# Fitting a nanobody to a partly apolar, partly acidic helical surface

A site that sets aliphatic side chains beside exposed carboxylates poses two chemical problems at once. The apolar surface rewards being shielded from water, while the acids are costly to bury without polar partners. The site here was of that kind, on a DnaB-like helicase N-terminal domain-containing protein from Phytoplasma. Every structure and binding outcome described below was computed, not measured.

Target sequence: MIEAERALLGVVLLNPKIISSVFNEITETDFYSPHHKNIFKAMKILHQNNKEIDYSSVSAILENEKLLKQIGGI

Starting nanobody: QVQLQESGGGLVQAGGSLRLSCAVSGSILSILRLDWYRQAPGKQRELVASLVMSGLAKYADSVKGRFTITRDNAKNTVYLQMNSLKPEDTAVYYCHALVLDSSRGYSPPKYWGQGTQVTVSS

Computed backbone of the complex, before any changes:
Amino acid sequence: MIEAERALLGVVLLNPKIISSVFNEITETDFYSPHHKNIFKAMKILHQNNKEIDYSSVSAILENEKLLKQIGGI
Amino acid sequence: QVQLQESGGGLVQAGGSLRLSCAVSGSILSILRLDWYRQAPGKQRELVASLVMSGLAKYADSVKGRFTITRDNAKNTVYLQMNSLKPEDTAVYYCHALVLDSSRGYSPPKYWGQGTQVTVSS
Repeated sequence: MIEAERALLGVVLLNPKIISSVFNEITETDFYSPHHKNIFKAMKILHQNNKEIDYSSVSAILENEKLLKQIGGI
Repeated sequence: QVQLQESGGGLVQAGGSLRLSCAVSGSILSILRLDWYRQAPGKQRELVASLVMSGLAKYADSVKGRFTITRDNAKNTVYLQMNSLKPEDTAVYYCHALVLDSSRGYSPPKYWGQGTQVTVSS
């Protein structure tokens, strides 16, 4: 459940090239944790814009959304 | 690595009930999704039910209200409870899992069971 969600996000950060395969199978609505949903959405935005996916780029996306809601980092 | 073993199939009269089981064994990091598929003779394999990471169950329209997918984490087993069975539910039912395997760095591997026959007589 939460552990599976954390594991998936961690694997993507270590191996960002798998993100396309993951998006074919998993959507943000499959996550229980709102925090993990937002991280996954940030990864999707980065991927769609051909940006590198790492801790720094994901954090920057999440910080830009800070005005609308409070979310933690990875 | 991961093995899925279905059981519980058989012959049942229309209106009856049947519970399918799928035992999940092997070395895995995490299960990302558990599914039941079915394939009737001459038809394409179709998704029947899914249990996603959140624990949310999703169903094909043709089985909503009649079928229930559940999981017993202690037994590492997923179930499909099938009620109010109809002849059109006759098919081979397959268990399917999307898993995260730390030794596979590129795509989450997918595993299939061998299938179990469900026959609903009119």

Numbering runs sequentially along each chain and follows no antibody scheme. In the starting model, binder L32, M53 and L100 covered the apolar surface around target L8. Binder R33 and K110 paired with target E25, and binder K58 with target D30. A script chose each replacement and applied it to the best design so far, called the template.

## S54R

Per the model, S54R in CDR2 probably impaired recognition of the target severely. The serine had packed against target Y32 and shared a main-chain hydrogen bond with target D30. The arginine design could not be placed reliably, so crowding at this close approach is only an inference. The starting nanobody remained the template.

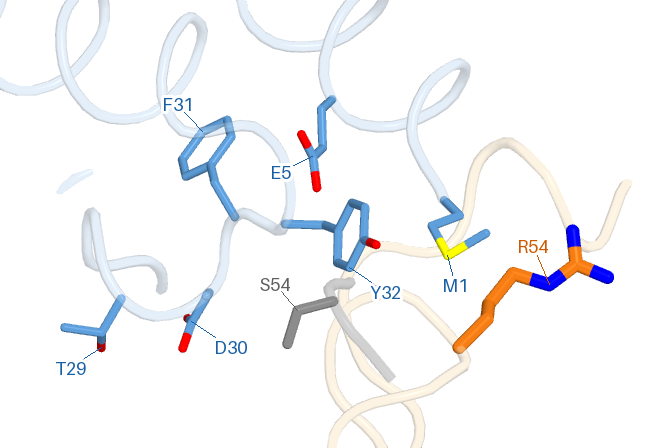
S54R laid onto the earlier pose, with the old side chain gray, the new one orange and target residues, including D30, F31 and Y32, blue. Dashes in these pictures mark polar contacts in a single prediction; the description keeps to bonds found in a majority of the models.

## K58Y

The modeling suggested that K58Y loosened binding relative to the template. Tyrosine could not reproduce the salt bridge between this CDR2 lysine and target D30. That loss was a plausible cause, although no dependable pose emerged to confirm it. The lysine stayed.

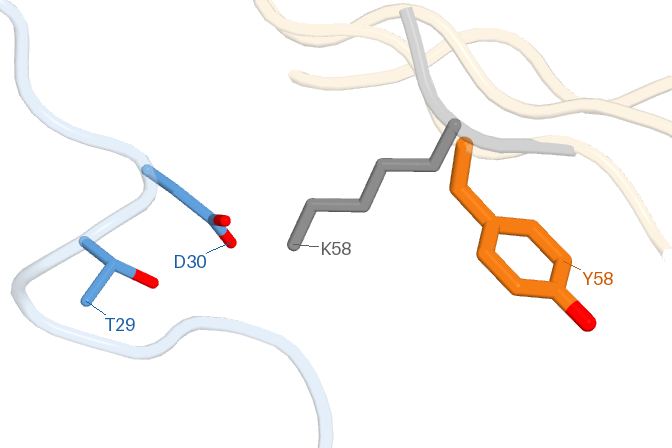
K58Y superimposed on the earlier pose beside target T29 and D30.

## I31S

The I31S design's predicted affinity fell sharply, and it was dropped. The CDR1 isoleucine had only grazed target A4, and the serine design had no trustworthy pose, so the contacts did not explain the loss. The isoleucine may have helped to shape its own loop.

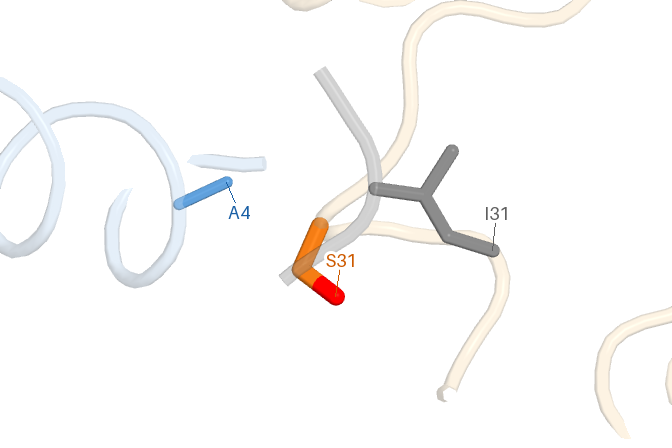
I31S laid onto the earlier pose near target A4.

## S54V

With S54V, predicted engagement with the target faded greatly, and serine was retained. No convincing complex was obtained. Valine branches right beside the backbone, which may have disfavored the conformation needed for the main-chain bond to target D30.

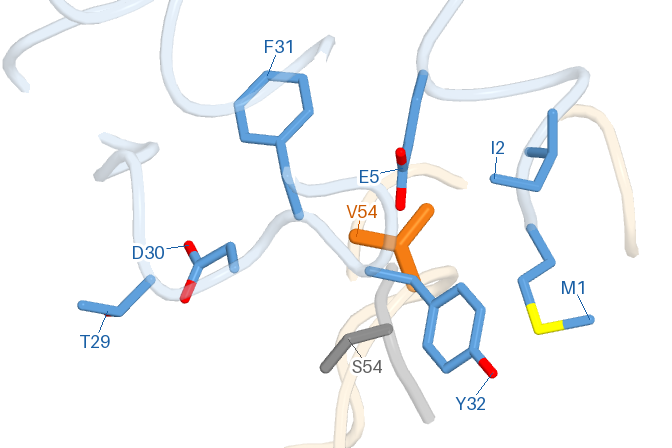
S54V overlaid on the earlier pose, with target D30, F31 and Y32.

## S54G

According to the model, S54G probably did serious harm to recognition, so the template stood. Again the binding geometry was uncertain. Glycine cannot crowd a neighbor, but it removed the side chain that had lain against target Y32 and may have made the loop too flexible. Together with arginine and valine, it suggested a need for serine's particular size and polarity.

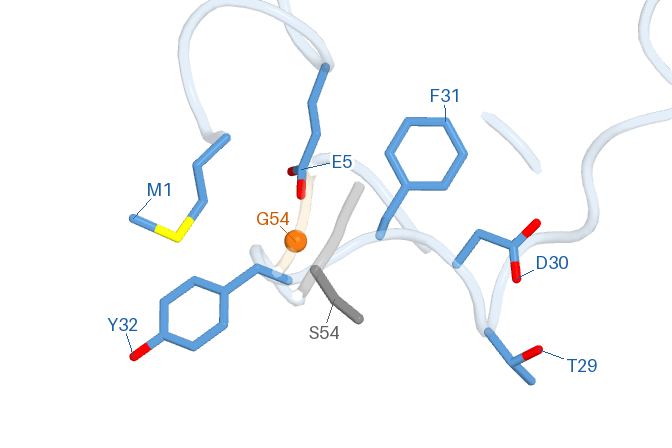
S54G placed on the earlier pose near target D30, F31 and Y32.

## R33L

The calculations suggested that R33L in CDR1 loosened binding greatly, and it was rejected. Arginine had both formed a salt bridge with target E25 and hydrogen-bonded to that residue's backbone. A leucine side chain can do neither, and this design found no well-defined position on the target.

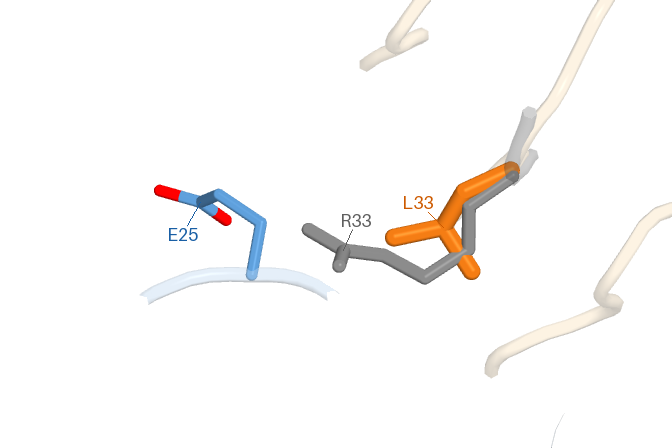
R33L laid onto the earlier pose beside target E25.

## Y106R

Predicted affinity increased with Y106R in CDR3. The tyrosine had merely brushed target I18 and S21, whereas the arginine hydrogen-bonded to S21 through its own backbone. Since that bond did not use the guanidinium group, the benefit may have come from a better-seated loop. This design became the template.

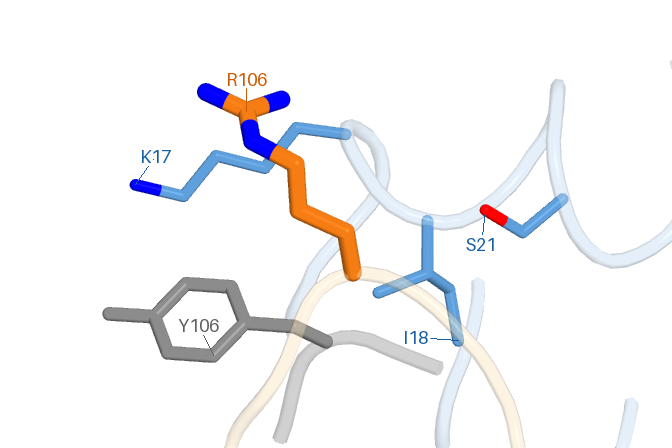
Y106R with target K17, I18 and S21.

## S107E

Modeled engagement weakened with S107E, which was not kept. Both serine and glutamate rested against target S21, so the contacts offered no explanation. An added negative charge may have been unwelcome near an already acidic site.

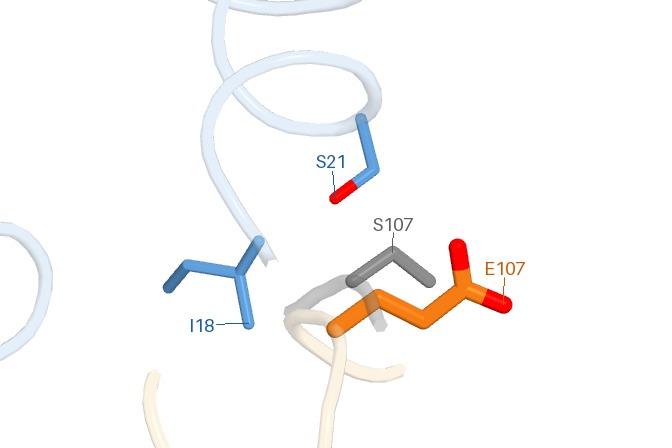
S107E beside target I18 and S21.

## R33K

Per the model, R33K probably impaired recognition, and arginine stayed. Lysine preserved the charge but made only glancing contact with target E25, without the salt bridge or the bond to its backbone. Charge alone was apparently insufficient: arginine reaches farther and spreads its hydrogen-bond donors across a broad, flat group.

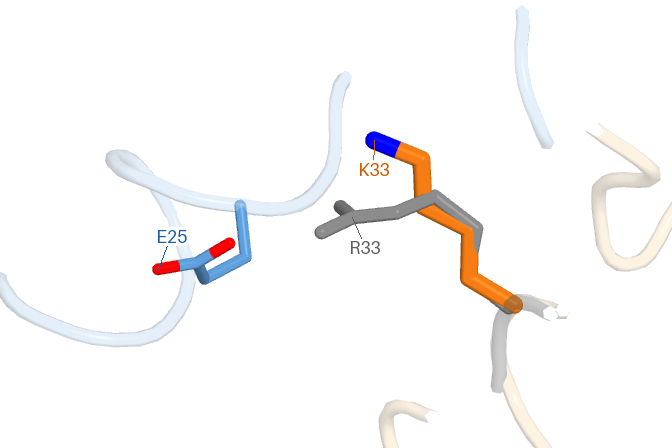
R33K next to target E25.

## P108L

The modeled complex suggested that P108L tightened binding. Proline and leucine both packed against target V22, so the gain was not obvious from that partner alone. The longer apolar side chain may have covered the helix better, or removing the proline ring may have let CDR3 settle. The template now carried Y106R + P108L.

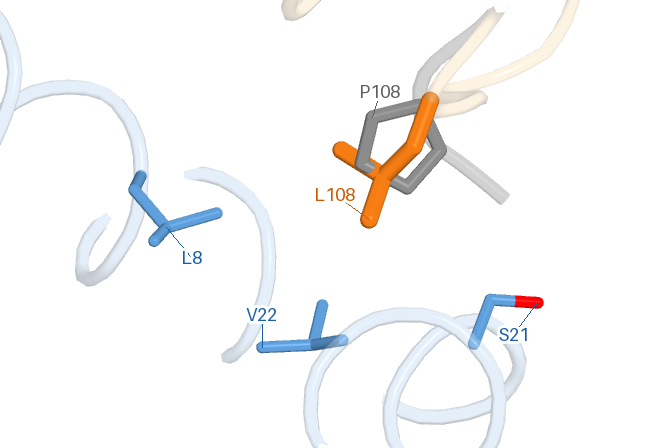
P108L with target L8, S21 and V22.

## M53F

The M53F design's computed affinity decreased, so methionine was retained. Phenylalanine kept the contacts with target A4, E5, L8, D30 and F31 and added I26, but its surroundings changed. Binder S30 lost target A4, and binder L98 lost target I26. Binder S54 still bonded to the backbone of target D30, though no longer through its own main chain. The rigid ring seemed to fit at the expense of neighbors that flexible methionine had accommodated.

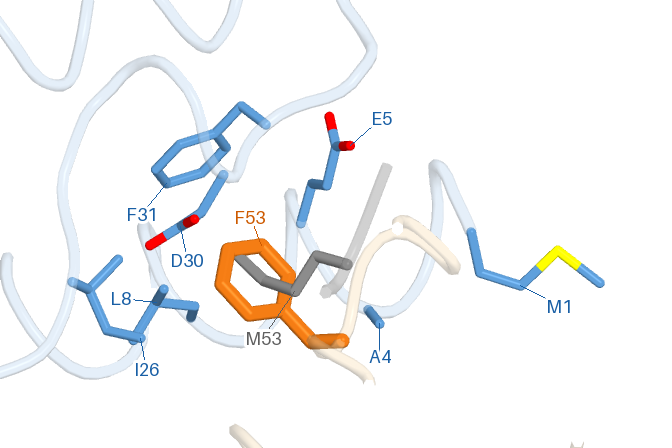
M53F among target A4, E5, L8, I26, D30 and F31.

## R104I

Engagement was predicted to intensify with R104I. This CDR3 arginine had no persistent partner on the target, while isoleucine lightly touched target V11, N15 and I18. Those contacts were tenuous, but an apolar side chain plausibly suited this largely aliphatic edge better than a charged one. R104I joined the template.

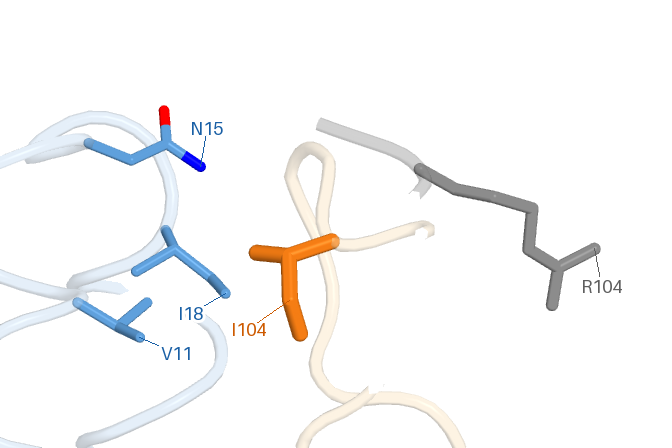
R104I near target V11, N15 and I18, with the old binder laid onto the new pose.

## L100A

Per the model, L100A in CDR3 probably left recognition intact. Alanine still reached target A7 and L8 but not V11. Elsewhere, binder L29 and M53 gained main-chain bonds to target A4 and M1, respectively, and binder L32 gained packing on target A4. In exchange, binder S30, M53 and S54 lost their respective contacts with target A4, L8 and F31. These shifts apparently balanced out, and the template kept leucine.

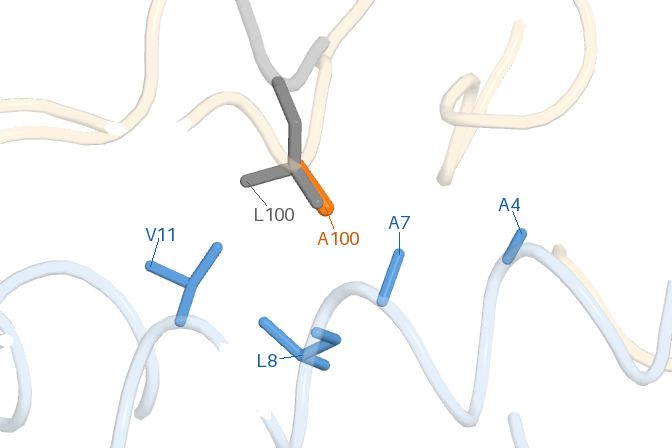
L100A facing target A4, A7, L8 and V11.

## S107T

The modeled complex suggested that S107T made no real difference to binding. In this template serine only skimmed target I18 and S21, and threonine sat more firmly on S21. A small neutral side chain thus seemed acceptable where glutamate had not been, but threonine brought no advantage and was not adopted.

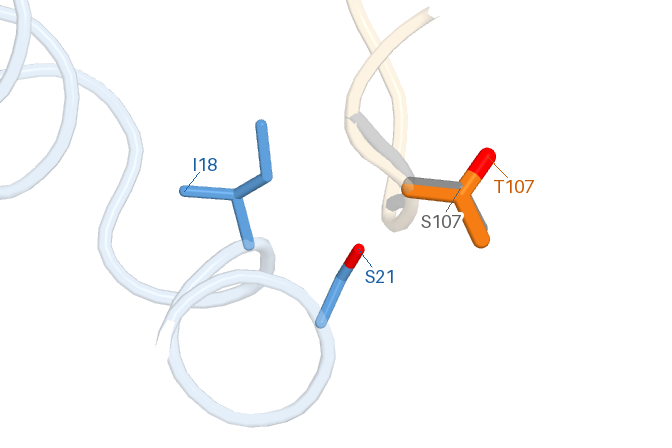
S107T alongside target I18 and S21.

## L32N

Predicted affinity dropped steeply with L32N in CDR1, and it was discarded. Asparagine traded leucine's packing on target L8 for a hydrogen bond to the backbone of target A4. The other loops suffered too: binder K58 lost its salt bridge to target D30, and binder R106 and L108 came away from target K17 and I18, respectively. A polar amide on this apolar surface may have unsettled the seating of the whole nanobody.

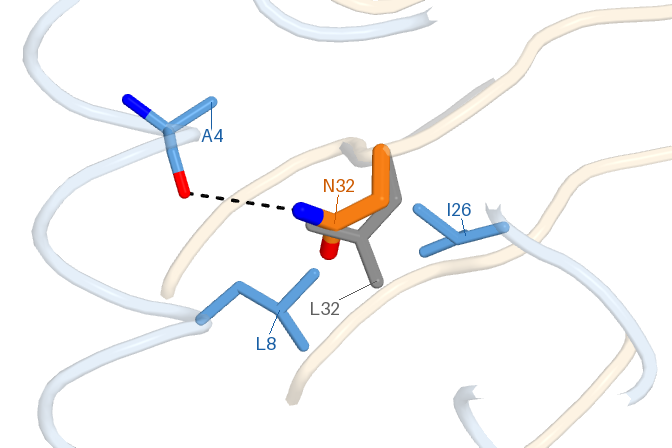
L32N with target A4, L8 and I26.

## R33I

Computed engagement faded markedly with R33I, leaving the template unchanged. Isoleucine scarcely reached target E25 and I26 and made none of arginine's polar bonds. As with leucine, a hydrocarbon side chain appeared to be a poor partner for the carboxylate.

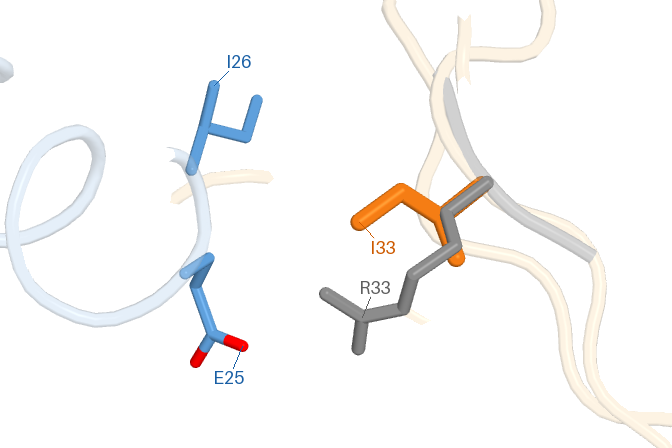
R33I near target E25 and I26.

## R33Y

The model indicated that R33Y probably impaired recognition badly, and arginine again remained. The pose was too uncertain to interpret. Tyrosine is long and can donate a hydrogen bond, but it lacks the charge to pair with target E25, which may explain the result.

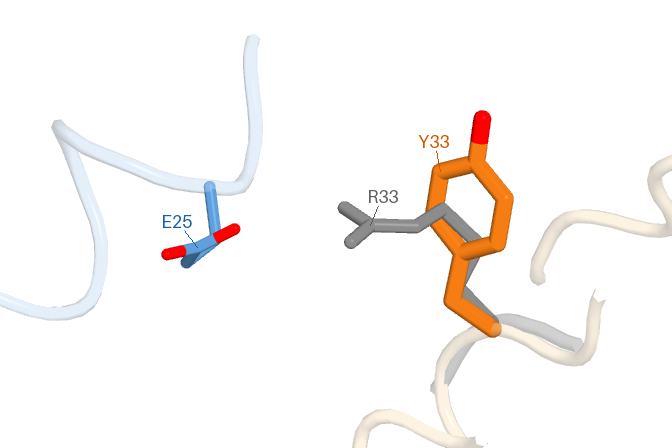
R33Y superimposed on the earlier pose at target E25.

## K58V

The modeled complex suggested that K58V loosened binding, and it was set aside. The salt bridge to target D30 disappeared, and the short valine found no lasting contact in its place. As with tyrosine, the loss of the ion pair was the simplest explanation.

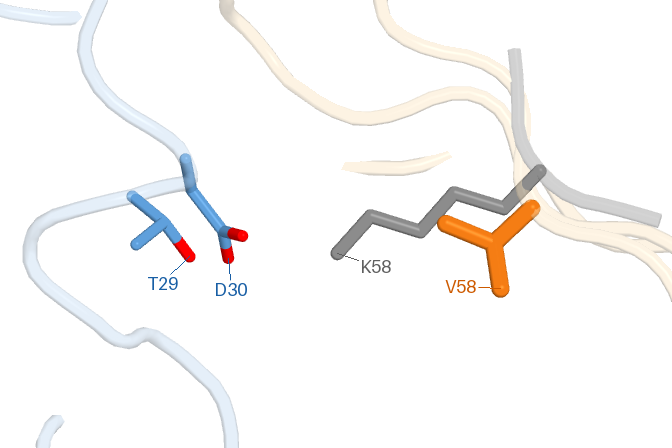
K58V with target T29 and D30.

## Y106R + P108L + R104I

The best design combined these replacements, all in CDR3. It was predicted to bind far better than the starting nanobody, although confidence in its interface was only moderate.

Final nanobody: QVQLQESGGGLVQAGGSLRLSCAVSGSILSILRLDWYRQAPGKQRELVASLVMSGLAKYADSVKGRFTITRDNAKNTVYLQMNSLKPEDTAVYYCHALVLDSSIGRSLPKYWGQGTQVTVSS

In this model, binder L108 lay against target I18, V22 and E25, and its backbone hydrogen-bonded to target S21. Binder R106 now rested on target K17, and the backbone of binder G105 bonded to target N15. The changed role of R106 suggested that the loop had adjusted as a unit.

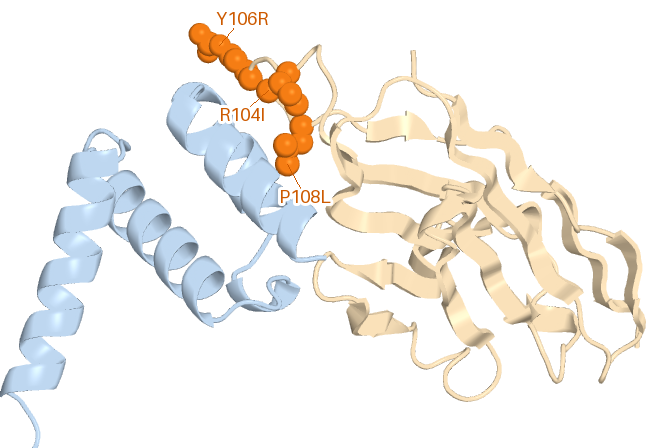
The whole final complex, with the target pale blue, the binder pale orange and the side chains of Y106R + P108L + R104I as orange spheres.

## What this target wants from a binder

At the apolar center around target L8, the predictions favored leucine at binder position 32 and flexible methionine at 53. Position 100 accepted either leucine or alanine. At the acids, they favored long, positive side chains: arginine specifically at binder 33 for target E25, and lysine at 58 for target D30. Binder K110 also paired with target E25 but was never varied. Serine was strongly preferred at binder 54, against the target backbone, as was isoleucine at 31, for less evident reasons.

Along the target surface from V11 to V22, the predictions favored aliphatic side chains at binder 104 and 108, arginine at 106, and a small neutral residue at 107. They argued against glutamate at 107, phenylalanine at 53, polar replacements at 31 or 32, and giving up binder R33, S54 or K58.